Side-chain replacements in a nanobody designed against toxin CcdB

The target is toxin CcdB from Marivita: MARQFDVYRTTNDTYVLVLQSDTFDSLATRVVARLVPDDWPDPPLKNLSPKLALGDISLRVQMTQMATLTRQELGTYIGSAAHQRDEIIRATDLLLTDY

The starting nanobody, numbered sequentially along its chain, is: EVQLLESGGGEVQPGGSLRLSCAASGFTISSYSLSWYRQAPGKQREWVSTIYKNGSIDYAESVKGRFTISRDNAKNTLYLQMSSLRAEDTAVYYCAAFRVTRSLSPLDPDWWRDYWGQGTLVTVKP

The two are predicted to dock like this:
């Protein structure tokens, strides 16, 4: 539960993508990035805002809006973006390691 | 008025089968992604399966091979066929419908629209 690249609707009615590696699945918290609809106003940097697909639903990751949430705060599981692992990891690396 | 109404729950023996239904009114399910969730006593709500608007389907690993999600757009109804039921499948089962909508105003708070049913109890006897 709460695996890397899972998408949740939080208890504060925001949508988030789990970034935290499954290696740390025993932790009480998860590092996440905020999701918005893909048609919202232009993200500041496209390389930091990968598009996600959940079936036919299009979202964007706002990689600069990270947070740490408890598992209770994560709320309701919506789906998984694991099929886009490489694109998500590339954006995370760009933000955090200049890579 | 928008409503999702689950039915088909009940008591069943281990290894048995049930078919859950979720009838929608006030909207057309063909425009939505549809999901089943379940909540066992004392546990957090758990995702079971989704059928997306485009027809793609996904299942939780714990139910894969035993449960089948389907929809009948003509009857405006979502289904969950459950087979090989186990004690750990005992839960209240909820259906949900959701979609992302495009707003004409950036101030519209409802860009993610979702509806939830009230749930139907499934009990797998020991």
């Amino acid at each position: 539960m709460a695996r890397q690249f899972d998408v949740y609707r939080t208890t504060n009615d925001t949508y988030v993508l789990v970034l935290q590696s499954d290696t740390f699945d025993s932790l009480a918290t998860r590092v996440v990035a905020r999701l918005v609809p893909d048609d919202w106003p232009d993200p500041p940097l496209k390389n930091l805002s990968p598009k996600l697909a959940l079936g036919d639903i299009s979202l964007r990751v706002q990689m600069t809006q990270m947070a740490t949430l408890t598992r209770q705060e994560l709320g309701t599981y919506i789906g998984s973006a694991a099929h886009q692992r490489d694109e998500i990891i590339r954006a995370t690396d760009l933000l955090l390691t200049d890579y | 008025e928008v409503q999702l109404l689950e039915s088909g729950g009940g008591e069943v023996q281990p290894g048995g089968s049930l078919r859950l239904s979720c009838a929608a009114s006030g909207f057309t399910i063909s425009s939505y992604s549809l999901s089943w969730y379940r909540q066992a006593p004392g546990k957090q709500r758990e995702w079971v399966s989704t059928i997306y608007k485009n027809g793609s389907i996904d299942y939780a690993e714990s139910v894969k091979g035993r449960f089948t999600i389907s929809r009948d757009n003509a009857k405006n109804t979502l289904y969950l066929q459950m087979s090989s039921l186990r004690a750990e499948d005992t839960a209240v089962y909820y259906c949900a419908a959701f979609r992302v909508t495009r707003s004409l105003s950036p101030l519209d708070p409802d860009w993610w629209r979702d509806y939830w049913g009230q749930g139907t109890l499934v009990t797998v006897k020991p």

All structures and binding effects here are computed predictions that would need testing by experiment.

The first variant puts arginine in place of the binder's Asn54 and methionine in place of Trp111, and it underperforms the starting design badly in silico. Asn54, in CDR2, lies against the target's Gly55 and Asp56, while Trp111, in CDR3, covers the target's Tyr15, Val36, Pro37 and Leu59. The variant has no reliable pose, and neither replacement can be blamed alone.

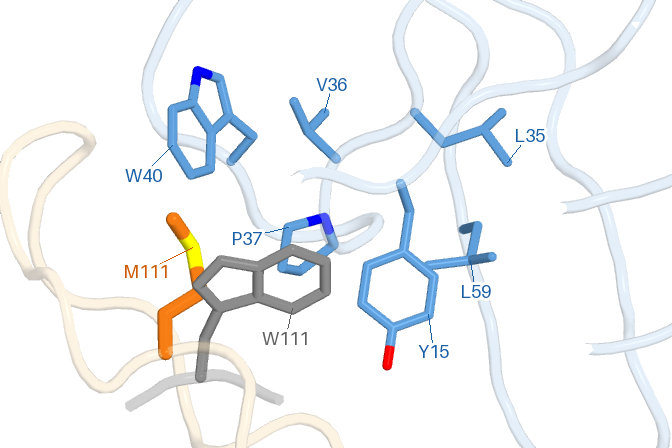
Methionine (orange) in place of Trp111 (gray), with target residues including Tyr15, Val36, Pro37 and Leu59 in blue. The close-ups each come from a single predicted structure, whose polar contacts are dashed; the description keeps to bonds found in a majority of the models.

With isoleucine in place of Val100 and glycine in place of Asp114, the nanobody underperforms by a wide margin. Originally Val100 touches the target's Ile57 and Asp114 forms a salt bridge with its Arg9. The new complex is too uncertain to show what becomes of either CDR3 contact.

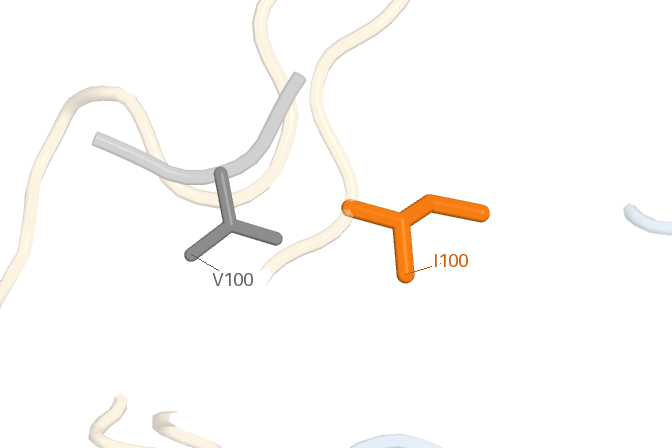
Isoleucine in place of Val100, with the old binder laid onto the new pose.

Tyrosine in place of Ser33, in CDR1, falls far below the start. The serine only grazes the target's Asp56 and Ile57, so there may be little room for a ring, although without a dependable pose that remains an inference.

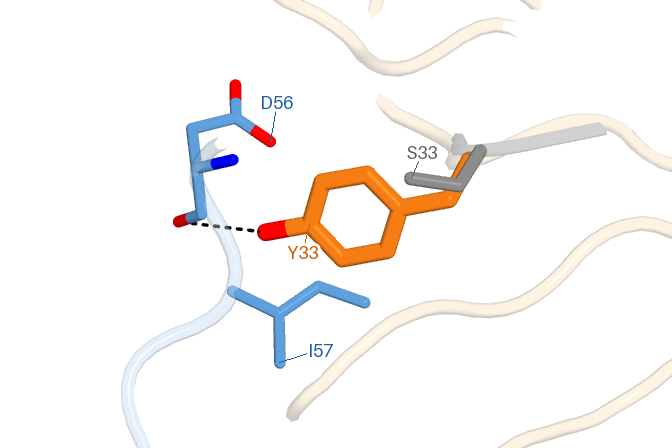
Tyrosine in place of Ser33, with the target's Asp56 and Ile57.

A variant with tyrosine in place of Asn54 underperforms severely. The asparagine fits against the target's Gly55–Asp56 loop, with a backbone hydrogen bond to Asp56. A compact residue may suit so close an approach, but the tyrosine cannot be placed with confidence.

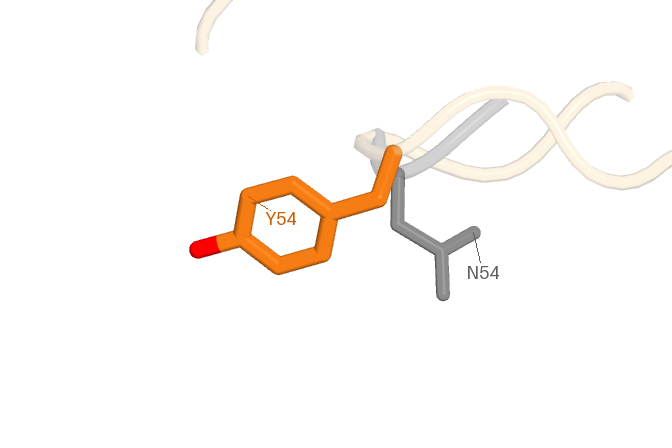
Tyrosine in place of Asn54, with the old binder superposed on the new pose.

Isoleucine in place of Trp111 does far worse than the start and leaves the binding mode unresolved. Isoleucine is hydrophobic too, but its short, branched side chain probably cannot span the target's surface from Tyr15 to Pro37 as the indole does.

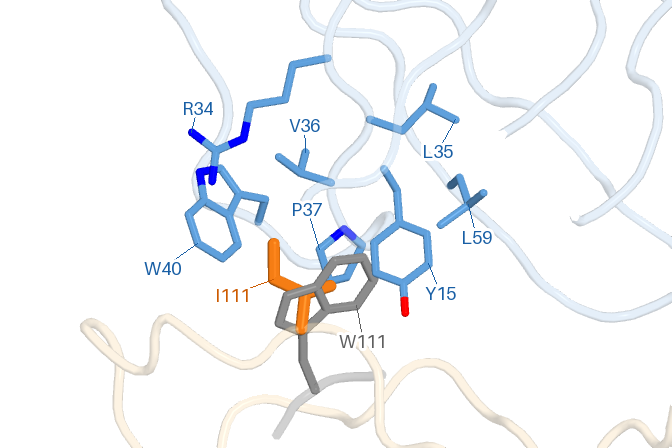
Isoleucine in place of Trp111, with target residues including Tyr15, Val36, Pro37 and Leu59.

Arginine in place of Tyr52, together with tyrosine in place of Phe98, underperforms. The binder's Tyr52 rests on the target's Leu54, Gly55 and Ile57, and its Phe98 on the target's Ile57 and Ile78. A charge or an added hydroxyl could be unwelcome on this largely nonpolar surface, though no trustworthy pose is available to check.

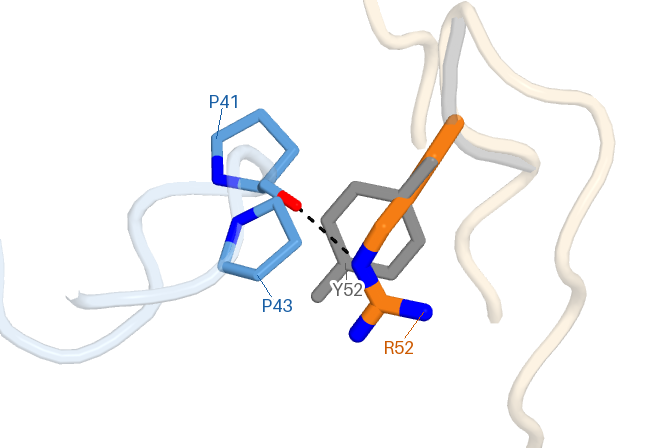
Arginine in place of Tyr52, with the old binder laid onto the new pose and the target's Pro41 and Pro43 drawn.

Putting tyrosine in place of Trp111 gives a large drop in silico, with no settled pose. Aromatic character alone is apparently not enough, which suggests that the patch around the target's Val36 and Leu59 needs the breadth of tryptophan's fused rings.

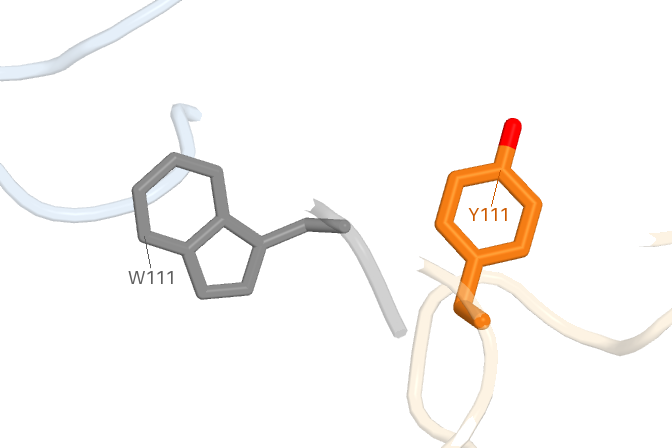
Tyrosine in place of Trp111, with the old binder overlaid on the new pose.

Tryptophan in place of Ser33 and methionine in place of Phe98 together underperform heavily. The first could crowd the target's Asp56 and Ile57, and the second takes a rigid ring away from its Ile57 and Ile78. The modelled complex is too doubtful to separate these possibilities.

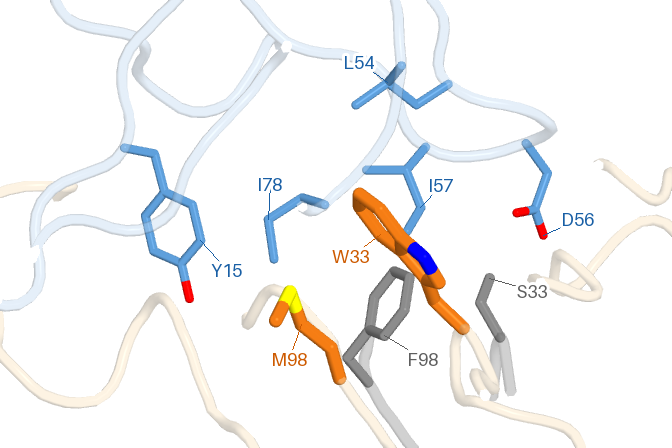
Tryptophan in place of Ser33 and methionine in place of Phe98, with target residues including Asp56, Ile57 and Ile78.

With phenylalanine in place of Tyr52 and leucine in place of Phe98, the design lands far below the start. Both original rings touch the target's Ile57, and both replacements are conservative, yet no convincing pose emerges. The lost hydroxyl, the lost ring or both could be responsible.

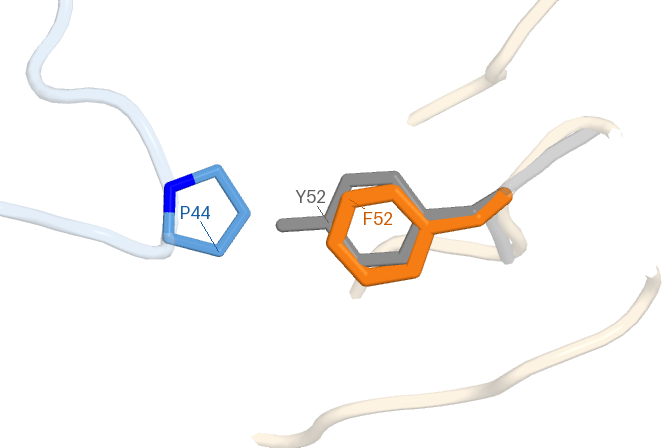
Phenylalanine in place of Tyr52, with the old binder laid onto the new pose and the target's Pro44 drawn.

Tyrosine in place of Leu107, in CDR3, outperforms the start in silico and is carried forward in the best design so far. Neither side chain holds a consistent contact with the target in this comparison, so the contacts do not explain the gain.

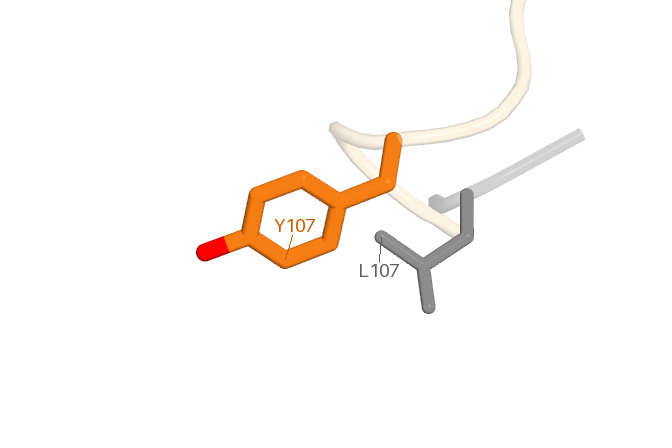
Tyrosine in place of the binder's Leu107.

Alanine in place of Ser33, with threonine in place of the binder's Ser56, outperforms the best design so far, and both are kept. Ala33 stays small and just brushes the target's Ile57, while Thr56, with its extra methyl group, settles against the target's Gly55, which the serine scarcely reaches. The target's Trp40 also exchanges a contact with the binder's Pro106 for one with Trp111. Snugger packing may account for the gain, but neither replacement is tested alone.

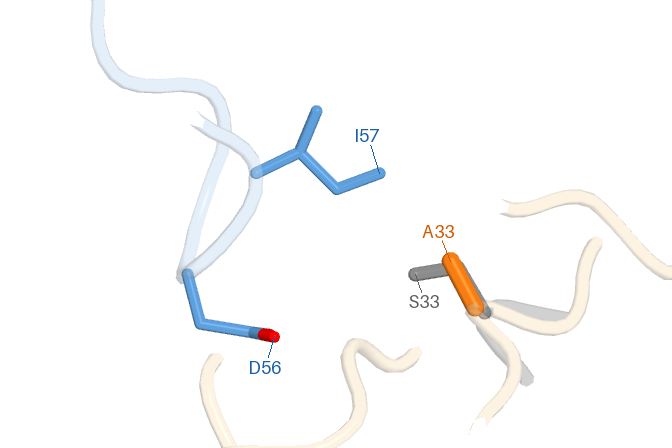
Alanine in place of Ser33, with the target's Asp56 and Ile57.

A variant with isoleucine in place of Asp114 outperforms that design and becomes the best design so far. The salt bridge to the target's Arg9 gives way to packing against the same residue, whose long side chain offers nonpolar surface as well as charge. Elsewhere in CDR3, Arg102 gains a salt bridge to the target's Asp38 and Ser103 gains hydrogen bonds to its Asp39, although Trp111 loses touch with the target's Trp40. The benefit may therefore come partly from a better seating of the whole loop.

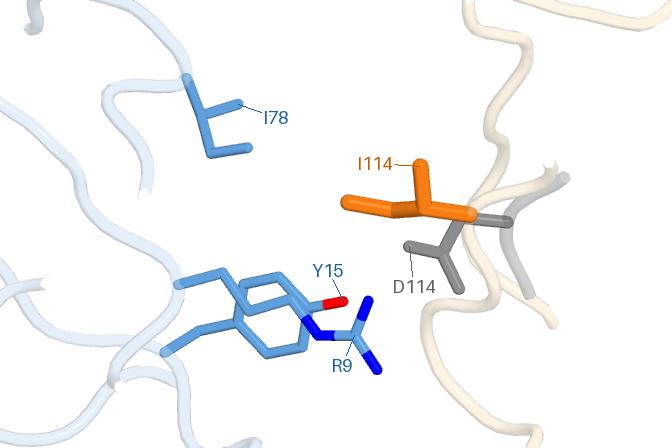
Isoleucine in place of Asp114, with the target's Arg9, Tyr15 and Ile78.

Phenylalanine in place of Ser105 greatly underperforms the best design so far. The serine sits against the target's Trp40, whereas the ring finds no lasting partner. The binder's Arg102 also loses its salt bridges to the target's Asp38 and Asp39, and Pro106 its backbone hydrogen bond to the target's Arg34, as if the added bulk dislodges this stretch of CDR3.

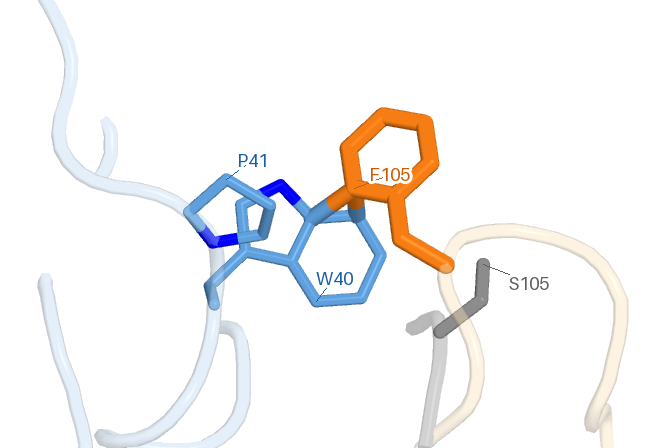
Phenylalanine in place of Ser105, with the target's Trp40 and Pro41.

With histidine in place of Tyr52, the design underperforms sharply in silico. The smaller, more polar ring keeps the target's Gly55 but no longer reaches Leu54 or Ile57. The binder's Asn54 and Thr56 come off that glycine, and Phe98 off Ile57. The binder's Trp112 picks up contacts with the target's Arg9 and Ile57, evidently without compensating, so Tyr52 seems to help position its neighbours.

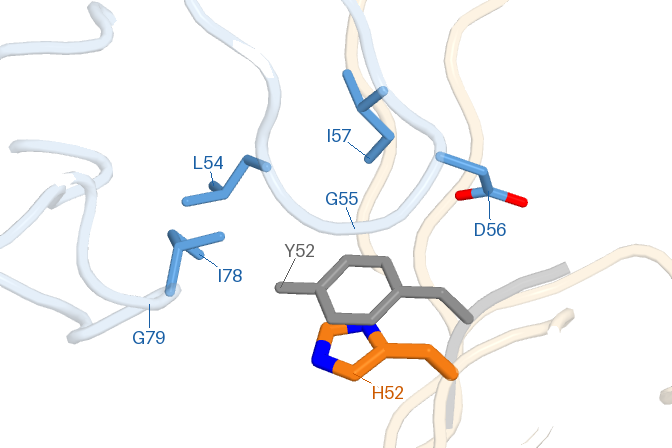
Histidine in place of Tyr52, with target residues including Leu54, Gly55 and Ile57.

Lysine in place of Arg113, combined with aspartate in place of Ile114, underperforms. Neither residue at 113 engages the target steadily. Asp114 restores the salt bridge to the target's Arg9, but the binder loses the Arg102 bridge to the target's Asp38, a Ser103 hydrogen bond to Asp39 and the packing of Pro106 on Pro37. This agrees with the earlier preference for isoleucine, though the lysine may contribute.

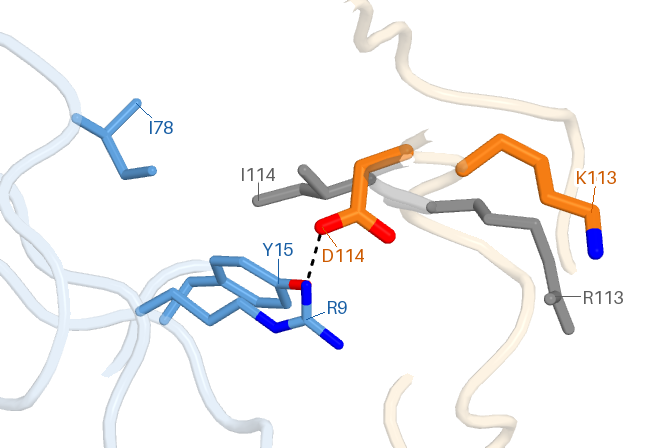
Aspartate in place of Ile114 and lysine in place of Arg113, with the target's Arg9, Tyr15 and Ile78.

Tyrosine in place of Val100 falls short of the best design so far. It keeps the valine's contact with the target's Ile57, extends to Pro37 and hydrogen-bonds to Asp38 and Ser58. Meanwhile the binder's Phe98 leaves Ile57 and Trp112 moves onto it. The added contacts do not explain the decline, though the rearranged packing might.

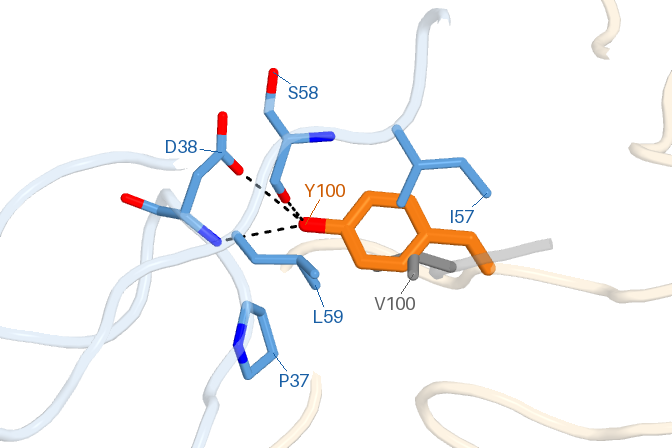
Tyrosine in place of Val100, with target residues including Pro37, Asp38, Ile57 and Ser58.

Serine in place of Ala33 and tyrosine in place of Ser105 together underperform in silico. Ser33 only skims the target's Asp56 and Ile57, and Tyr105 gives up the contact with its Trp40. The binder's Tyr107 now meets Trp40 and its Trp112 meets Ile57, but Phe98 parts from the target's Ile78, Val100 parts from Ile57, and Ser103 loses its backbone hydrogen bond to the target's Asp39. A ring at 105 may again disturb the loop, although the two effects cannot be separated.

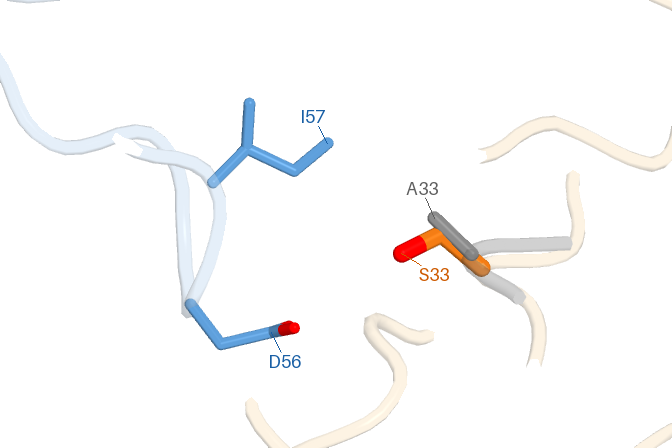
Serine in place of Ala33, with the target's Asp56 and Ile57.

The best design overall carries alanine in place of Ser33, threonine in place of Ser56, tyrosine in place of Leu107 and isoleucine in place of Asp114, and it far outperforms the start in silico.

Its sequence is: EVQLLESGGGEVQPGGSLRLSCAASGFTISSYALSWYRQAPGKQREWVSTIYKNGTIDYAESVKGRFTISRDNAKNTLYLQMSSLRAEDTAVYYCAAFRVTRSLSPYDPDWWRIYWGQGTLVTVKP

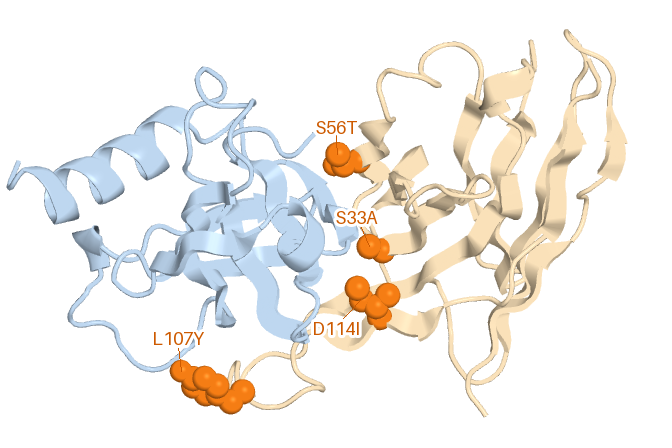
The whole final complex, with the target pale blue, the binder pale orange and the side chains that differ from the start as orange spheres.

Against this target, the predictions favor broad aromatic side chains over the nonpolar strand residues. The binder's Trp111 covers the target's Tyr15, Leu35, Val36, Pro37 and Leu59, while its Tyr52, Phe98 and Trp112, helped by a compact Val100, share the surface formed by the target's Leu54, Ile57 and Ile78. The framework's Tyr37, Trp47 and Trp116 extend the interface to the target's Thr76 and Tyr77.

Around that core, the favored design holds the target's Gly55–Asp56 loop with Lys53, Asn54 and Thr56, and meets its acidic Asp38 and Asp39 with a positive Arg102 and a hydrogen-bonding Ser103. Isoleucine is preferred to aspartate at binder position 114, opposite the target's Arg9, and tyrosine to leucine at 107, which lies against the target's Arg34 in the final model. The predictions argue for keeping binder positions 33 and 105 small, and against putting tyrosine at 54 or 100 or shrinking the rings at 52 and 111.